Changes to a 72-residue minibinder against a HEPN domain protein

The target is a HEPN domain-containing protein from the Parcubacteria group.

Target sequence: MPKLDVPTKTINKSQYKNYLQKANEFFSAMRDAYLDEIWNAVALNAVHAAVSANDAFCTYHYGVRCVSPKHADAVKLLISLSKDEETKKNSTHLAWLINRKNLVEYEARLFTAKEAETATKHAERFLRWVKSKLS

Starting binder sequence: MKKKTRAEKLFEFLLWLVSDYLEGDYSGLSEKTKKVFDEVKELYEEYKKSGYKNEEKILKKLAKIYERFFYF

Folding the sequences together gives this model.
């Protein structure tokens, strides 16, 4: 078992349901924003859906969640906890979204329709994979 | 340029969303997901054949299919 060099908090595993509910709600908001062509809102909700899905995964399987102020550490935690190739492959969806969190939330540049489409695909692929691992 | 209805946008969103799984089939999707996706395709064809009429009724039907897509 790898030692965790990412700050974590121990969480009751049953609370994965709350994180999954949050992920689903953010995804629905992302979809509605997409239909309304509000590209910045699409990207914001895509990021939050993926982060909540990751919290659900880590809580369900390992009873922990990332509490690091550095959002990229959530990806490090995921691949540290679950070292198989399937997790590594699917973690790229989370990484793509997290790497753009500051752009979405703080920078002046507006997300384009194409960027919002890409964000939507990453969020959907990651959420679907997480759900497949929550029996 | 012809403006799409909200129902058209939602159908296209759902079909586009799974397109990577659909390189001509439903590879990589569960059987339940494949069935839901087939229902989406059938409903979209119904909507097109109607001349894009009765949008509210179509949206209600699609909303029920969509809930099964994300909550089963």

All structures and binding effects here are computed, and confirming them would take experiments.

Variant 1. K9Q/D20E changes helix 1 of the starting binder, the initial reference. Lys9 forms a salt bridge with target Glu37, and Asp20 pairs with target Lys121 and Arg125. With these changes, affinity will probably fall sharply. No reliable bound structure emerges. Removing a charge and lengthening an acid could each disturb the pairings.

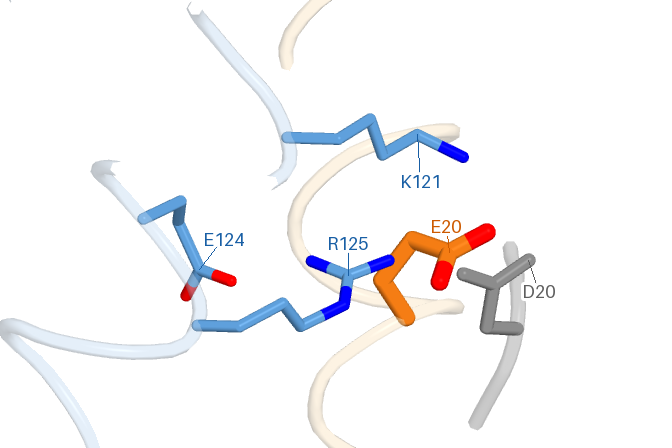
D20E near target Lys121, Glu124 and Arg125, with the variant laid onto the earlier pose (old side chain gray, new orange, target blue). In every panel, a dashed line is a polar contact in that particular model; the text follows the consensus of the predictions, so the two can differ.

Variant 2. K9I/Y71F replaces Lys9, the partner of target Glu37, and Tyr71, a tail residue with no steady target contact. The predicted effect on binding is strongly negative. The binder's placement is again uncertain. Both variants so far remove the charge at position 9, suggesting that it matters, though neither does so alone.

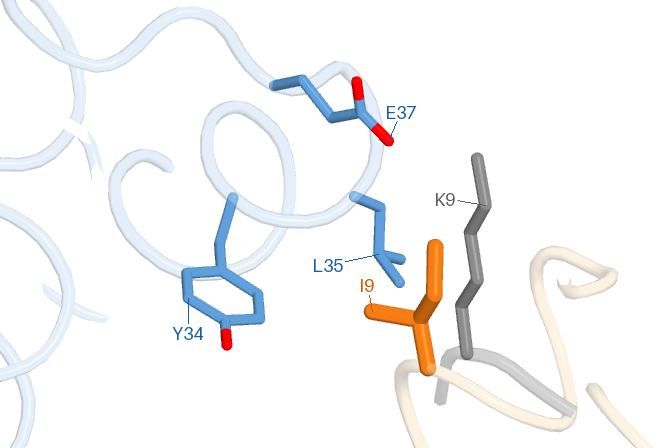
K9I near target Tyr34, Leu35 and Glu37.

Variant 3. W16K/F69Y changes Trp16, which lies against target Tyr34, Glu117, Thr120 and Lys121, and Phe69, which rests on target Arg128 from helix 3. This variant's affinity is estimated to be close to that of the reference, which stays. Lys16 forms a salt bridge with Glu117, and Tyr69 hydrogen-bonds to target Glu124 and Arg128. These polar contacts may offset the lost tryptophan packing.

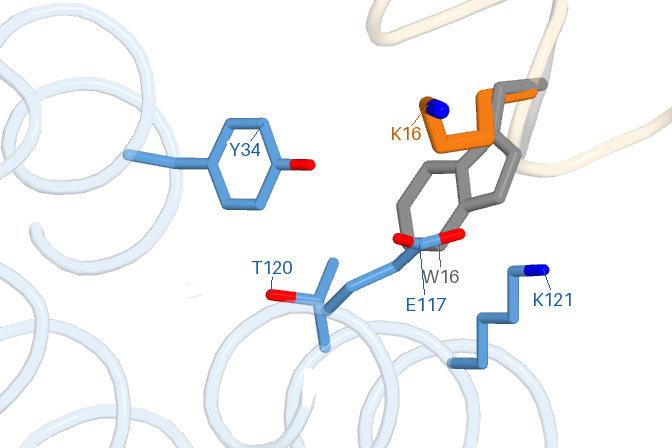
W16K near target Tyr34, Glu117, Thr120 and Lys121.

Variant 4. Y21R/G24D/Y71L replaces Tyr21, which leans on target Arg125 and Arg128, along with Gly24 and Tyr71, which have no steady contacts. The changes are predicted to boost affinity greatly, and this becomes the reference. In a shifted pose, Arg21 pairs with target Glu124, though it lies near the like-charged Arg128, and Asp24 forms salt bridges with Arg125 and Arg128. Leu71 touches target Asn24, and its backbone hydrogen-bonds to target Lys131. Better charge matching is a plausible cause, but the credit cannot be divided.

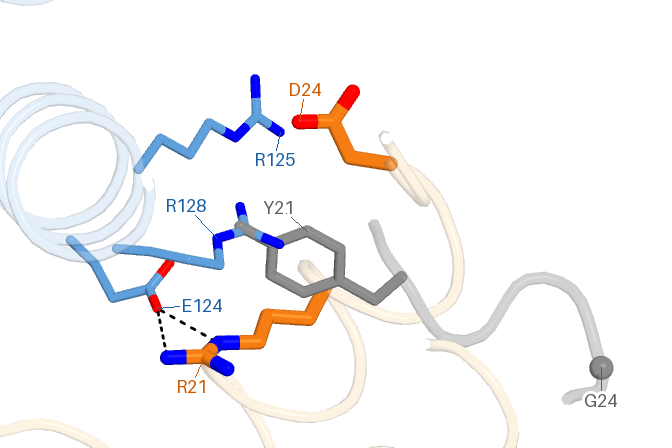
Y21R/G24D near target Glu124, Arg125 and Arg128.

Variant 5. Y66F/L71N alters Tyr66, which covers target Phe27, Ser28 and Arg31 and hydrogen-bonds to Ser28, and Leu71, which contacts target Asn24 and Lys131. In terms of predicted binding, this is a large step backward from the reference. Phe66 keeps Phe27 and Arg31 but leaves Ser28, while Asn71 only grazes Lys131. Binder Phe72 also loses target Leu20 and Asn24, so the polar residue at 71 may unsettle the tail.

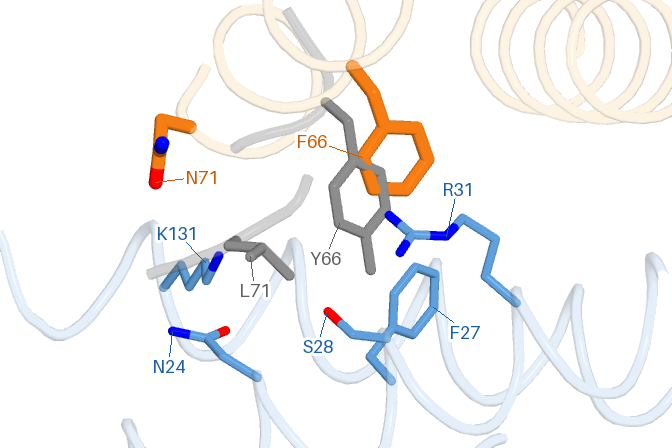
Y66F/L71N near target Asn24, Phe27, Ser28, Arg31 and Lys131.

Variant 6. F13E/W16Q changes the aromatic middle of helix 1. Phe13 sits against target Arg31, Tyr34, Leu35 and Thr120, and Trp16 against target Tyr34, Glu117, Thr120 and Lys121. With this pair, affinity will probably drop steeply. The binder adopts a different pose, with Glu13 beside target Glu25, Phe26 and Ala29, and Gln16 just reaching Phe26. Since position 16 tolerated lysine in variant 3, putting a charge in place of Phe13's nonpolar packing is the likelier cause.

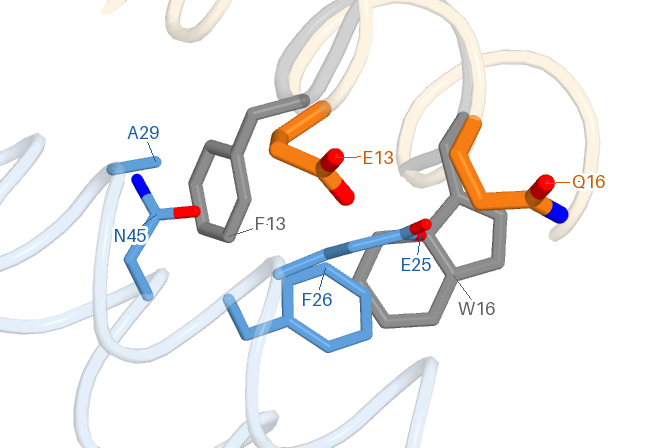
F13E/W16Q near target Glu25, Phe26, Ala29 and Asn45, with the old binder laid onto the new pose.

Variant 7. D24I/F70Q replaces Asp24, paired with target Arg125 and Arg128, and Phe70, which rests on target Glu124. The computed effect on binding is heavily negative. The complex cannot be modelled with confidence. Isoleucine offers the arginines no countercharge, though losing the ring at 70 may also contribute.

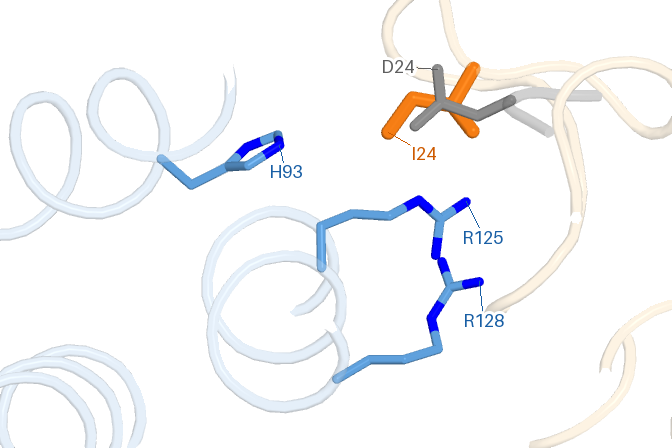
D24I near target His93, Arg125 and Arg128.

Variant 8. L17M/L71V/F72Y changes Leu17, which touches target Thr120 and Glu124, and both final tail residues. Leu71 contacts target Asn24 and Lys131, while Phe72 fills a largely nonpolar pocket of target Leu20, Ala23, Asn24, Ala53, Leu127, Val130, Lys131 and Leu134. This variant's affinity is estimated to be far below that of the reference. Met17 keeps only Glu124, Val71 loses contact, and Tyr72 moves out to target Arg128. The pocket may not accept a hydroxyl, but the effects of the changes cannot be separated.

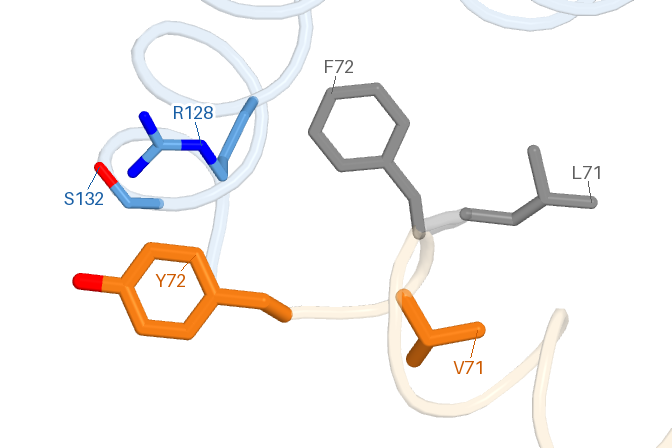
F72Y/L71V near target Arg128 and Ser132, with the old binder laid onto the new pose.

Variant 9. L10Y/Y66F changes Leu10, which lies on target Arg31 and Leu35, and removes the hydroxyl that links Tyr66 to target Ser28. The pair is predicted to boost affinity and is carried into the reference. Tyr10 keeps the packing and adds a hydrogen bond to Arg31, and Phe66 still covers target Phe27, Ser28 and Arg31. The hydroxyl at 66 thus seems dispensable, which points to L71N as the problem in variant 5.

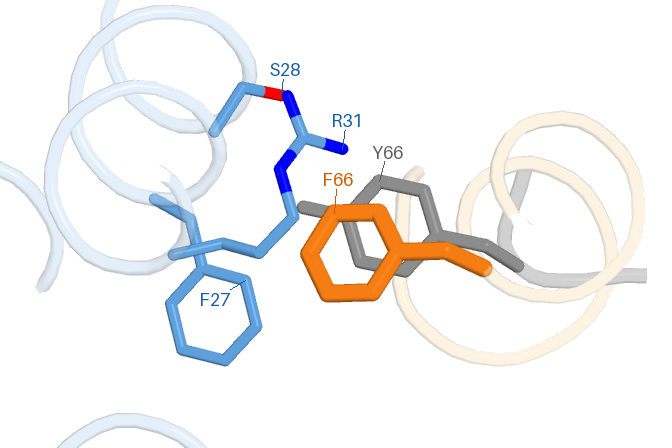
Y66F near target Phe27, Ser28 and Arg31.

Variant 10. R6W/D24Y replaces Arg6, which pairs with target Asp32 and Asp36 and touches Leu35, and Asp24, the partner of target Arg125 and Arg128. In terms of expected binding, this falls far behind the reference. No dependable pose is found. Bulky neutral rings probably cannot substitute for the salt bridges at both ends of helix 1.

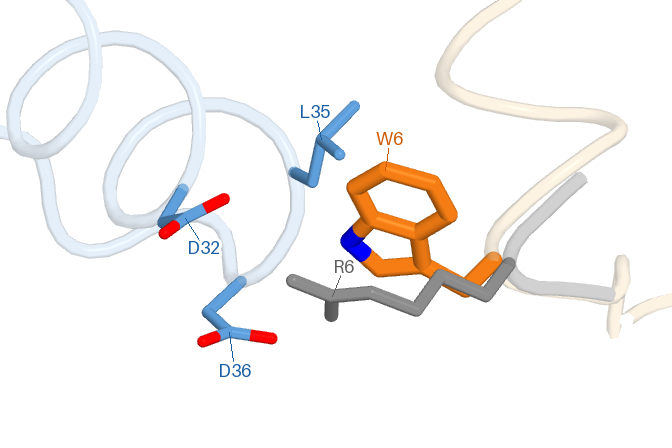
R6W near target Asp32, Leu35 and Asp36, with the variant laid onto the earlier pose.

Variant 11. K2R/W16M changes Lys2, a loop residue without steady contacts, and Trp16, which lies on target Tyr34, Glu117, Thr120 and Lys121 and now hydrogen-bonds to Glu117. With these changes, affinity will probably increase, and the variant becomes the reference. Arg2 stays free, while Met16 keeps Tyr34, Glu117 and Lys121. Binder Leu17 picks up Thr120, but binder Asp20 loses its salt bridge to Lys121. Flexible methionine may fit more easily, though the contacts do not clearly explain the gain.

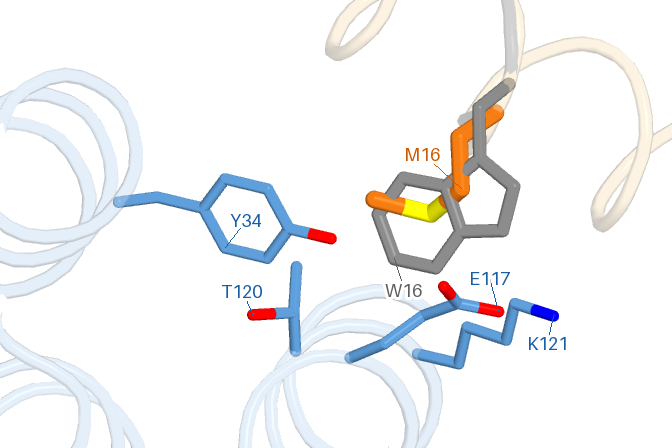
W16M near target Tyr34, Glu117, Thr120 and Lys121.

Variant 12. L29N/A63D alters Leu29 in helix 2 and Ala63 in helix 3, neither in steady contact with the target. The predicted effect on binding is neutral, so the reference stays. Asn29 remains off the interface, and Asp63 forms a salt bridge with target Arg31. That pairing may only just repay the cost of displacing water.

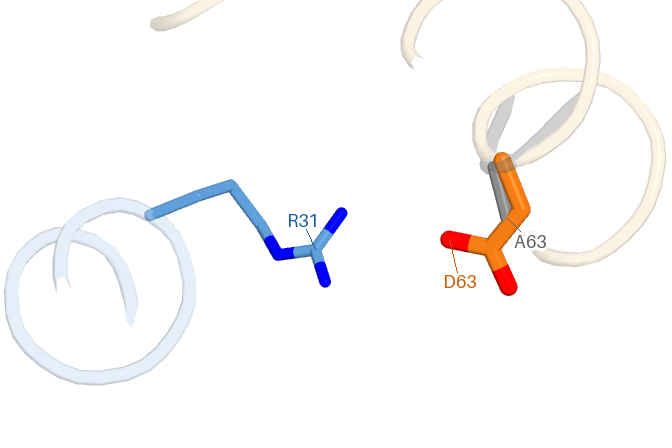
A63D near target Arg31.

Variant 13. D24P/F66M/F72H removes Asp24 from target Arg125 and Arg128, Phe66 from target Phe27, Ser28 and Arg31, and Phe72 from its pocket. This variant's affinity is estimated to be much lower than that of the reference. The pose shifts, Pro24 merely brushes target Thr92 and His93, and Met66 and His72 make no steady contact. Binder Lys9 also loses target Glu37. Too many supports probably go at once, and proline may distort the helix.

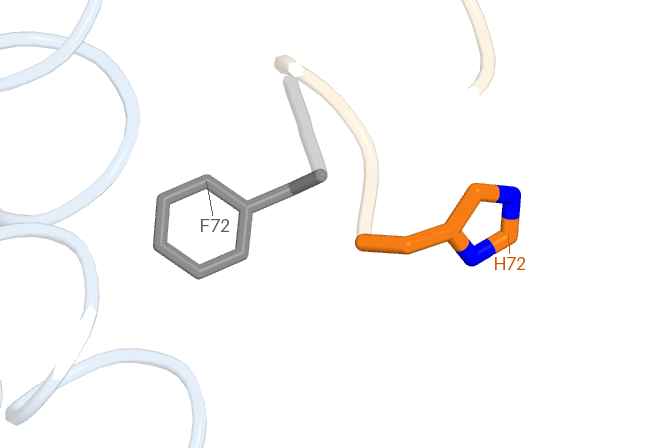
F72H, with the old binder laid onto the new pose and no target residue close enough to draw.

Variant 14. R68W/F72M replaces Arg68, which only skims target Lys131, and the pocket-filling Phe72. The changes are predicted to spare affinity, and the reference is kept. Neither new side chain holds a target contact, while binder Phe70 gains target Phe27 and a backbone hydrogen bond to Lys131. Filling the pocket appears less important than its extensive contacts suggest.

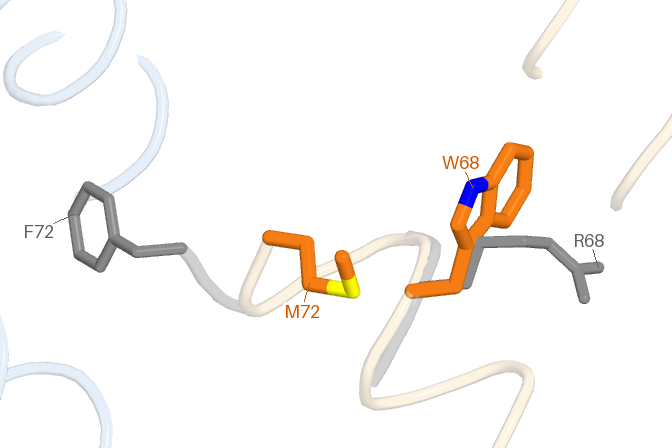
F72M/R68W, with the old binder laid onto the new pose and no target residue close enough to draw.

Variant 15. R21M/F66R changes Arg21, which pairs with target Glu124 and lies against Arg128, and Phe66, on target Phe27, Ser28 and Arg31. In terms of modelled binding, this is a step backward from the reference. Met21 touches Glu124 and Arg128 without a salt bridge, and Arg66 gives up the ring's packing while placing a positive charge near Arg31. Repulsion and lost packing plausibly contribute.

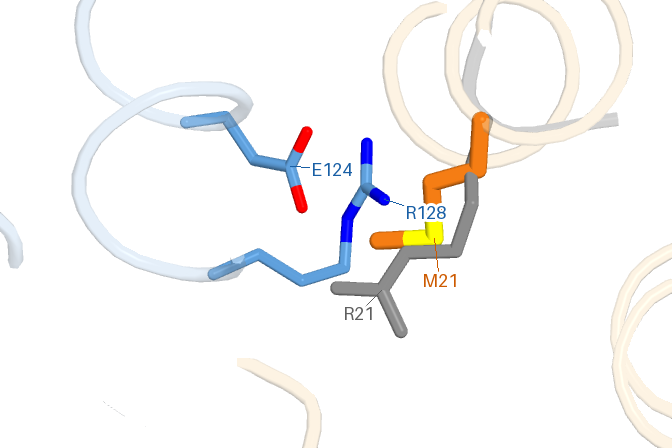
R21M near target Glu124 and Arg128.

Variant 16. I58V/A63D changes two helix 3 residues with no steady target contact. With this pair, affinity will probably stay put, and the reference stands. Val58 remains away from the target, and Asp63 again pairs with target Arg31. As in variant 12, that salt bridge seems to add little.

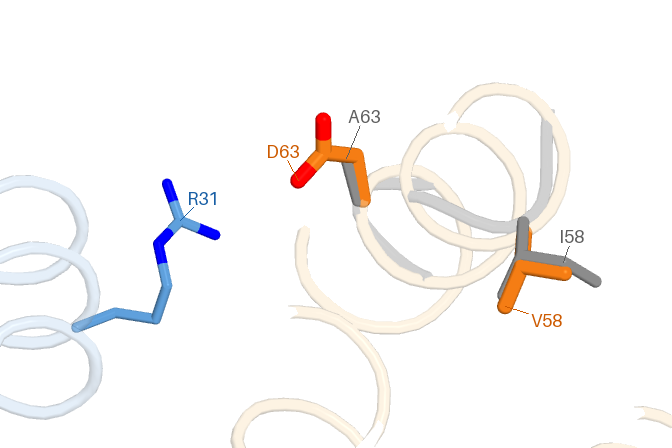
A63D/I58V, with target Arg31 drawn.

Variant 17. R21Q/F72S replaces Arg21, the partner of target Glu124, and Phe72 in its pocket. The computed effect on binding is neutral, leaving the reference unchanged. Gln21 hydrogen-bonds to Glu124 and still touches target Arg128. Ser72 hardly reaches target Lys131, and binder Phe70 takes up target Phe27 and Lys131, as in variant 14. A neutral polar partner for Glu124 apparently suffices.

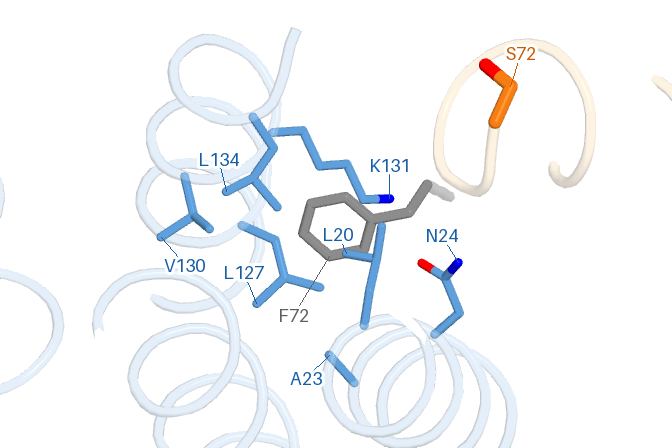
F72S near target Leu20, Ala23, Asn24, Leu127, Val130, Lys131 and Leu134.

The best design is variant 11, which carries K2R/L10Y/W16M/Y21R/G24D/Y66F/Y71L. Its interface is modelled with confidence, and its predicted binding is far better than that of the starting binder.

Final binder sequence: MRKKTRAEKYFEFLLMLVSDRLEDDYSGLSEKTKKVFDEVKELYEEYKKSGYKNEEKILKKLAKIFERFFLF

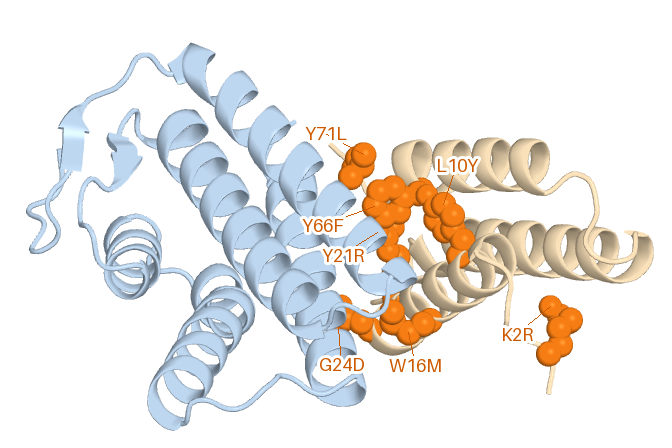
The whole final complex, with the target pale blue, the binder pale orange and side chains that differ from the start as orange spheres.

Since every variant combines changes, preferences at single positions are inferences. The predictions favor a helix 1 whose charges match the target's: binder Arg6 and Lys9 facing target Asp32, Asp36 and Glu37, and binder Asp20 and Asp24 facing target Arg125 and Arg128. Binder position 21 suits arginine or glutamine, either of which can engage target Glu124. Between the charged ends, the predictions favor binder Phe13 against target Tyr34 and Leu35, Tyr10 reaching target Arg31, Leu17 on target Thr120, and methionine at 16, where tryptophan is unnecessary.

Toward the binder's C terminus, they favor an aromatic ring at 66 over target Phe27, and leucine at 71 beside target Asn24. Binder Phe72 fills a pocket, but methionine and serine are tolerated there, and an extra acid at 63 brings no predicted gain. The changes to avoid are neutralizing binder positions 6, 9 or 24, putting an acid at 13, placing a positive charge at 66 beside target Arg31, and swapping Leu71 for asparagine or valine.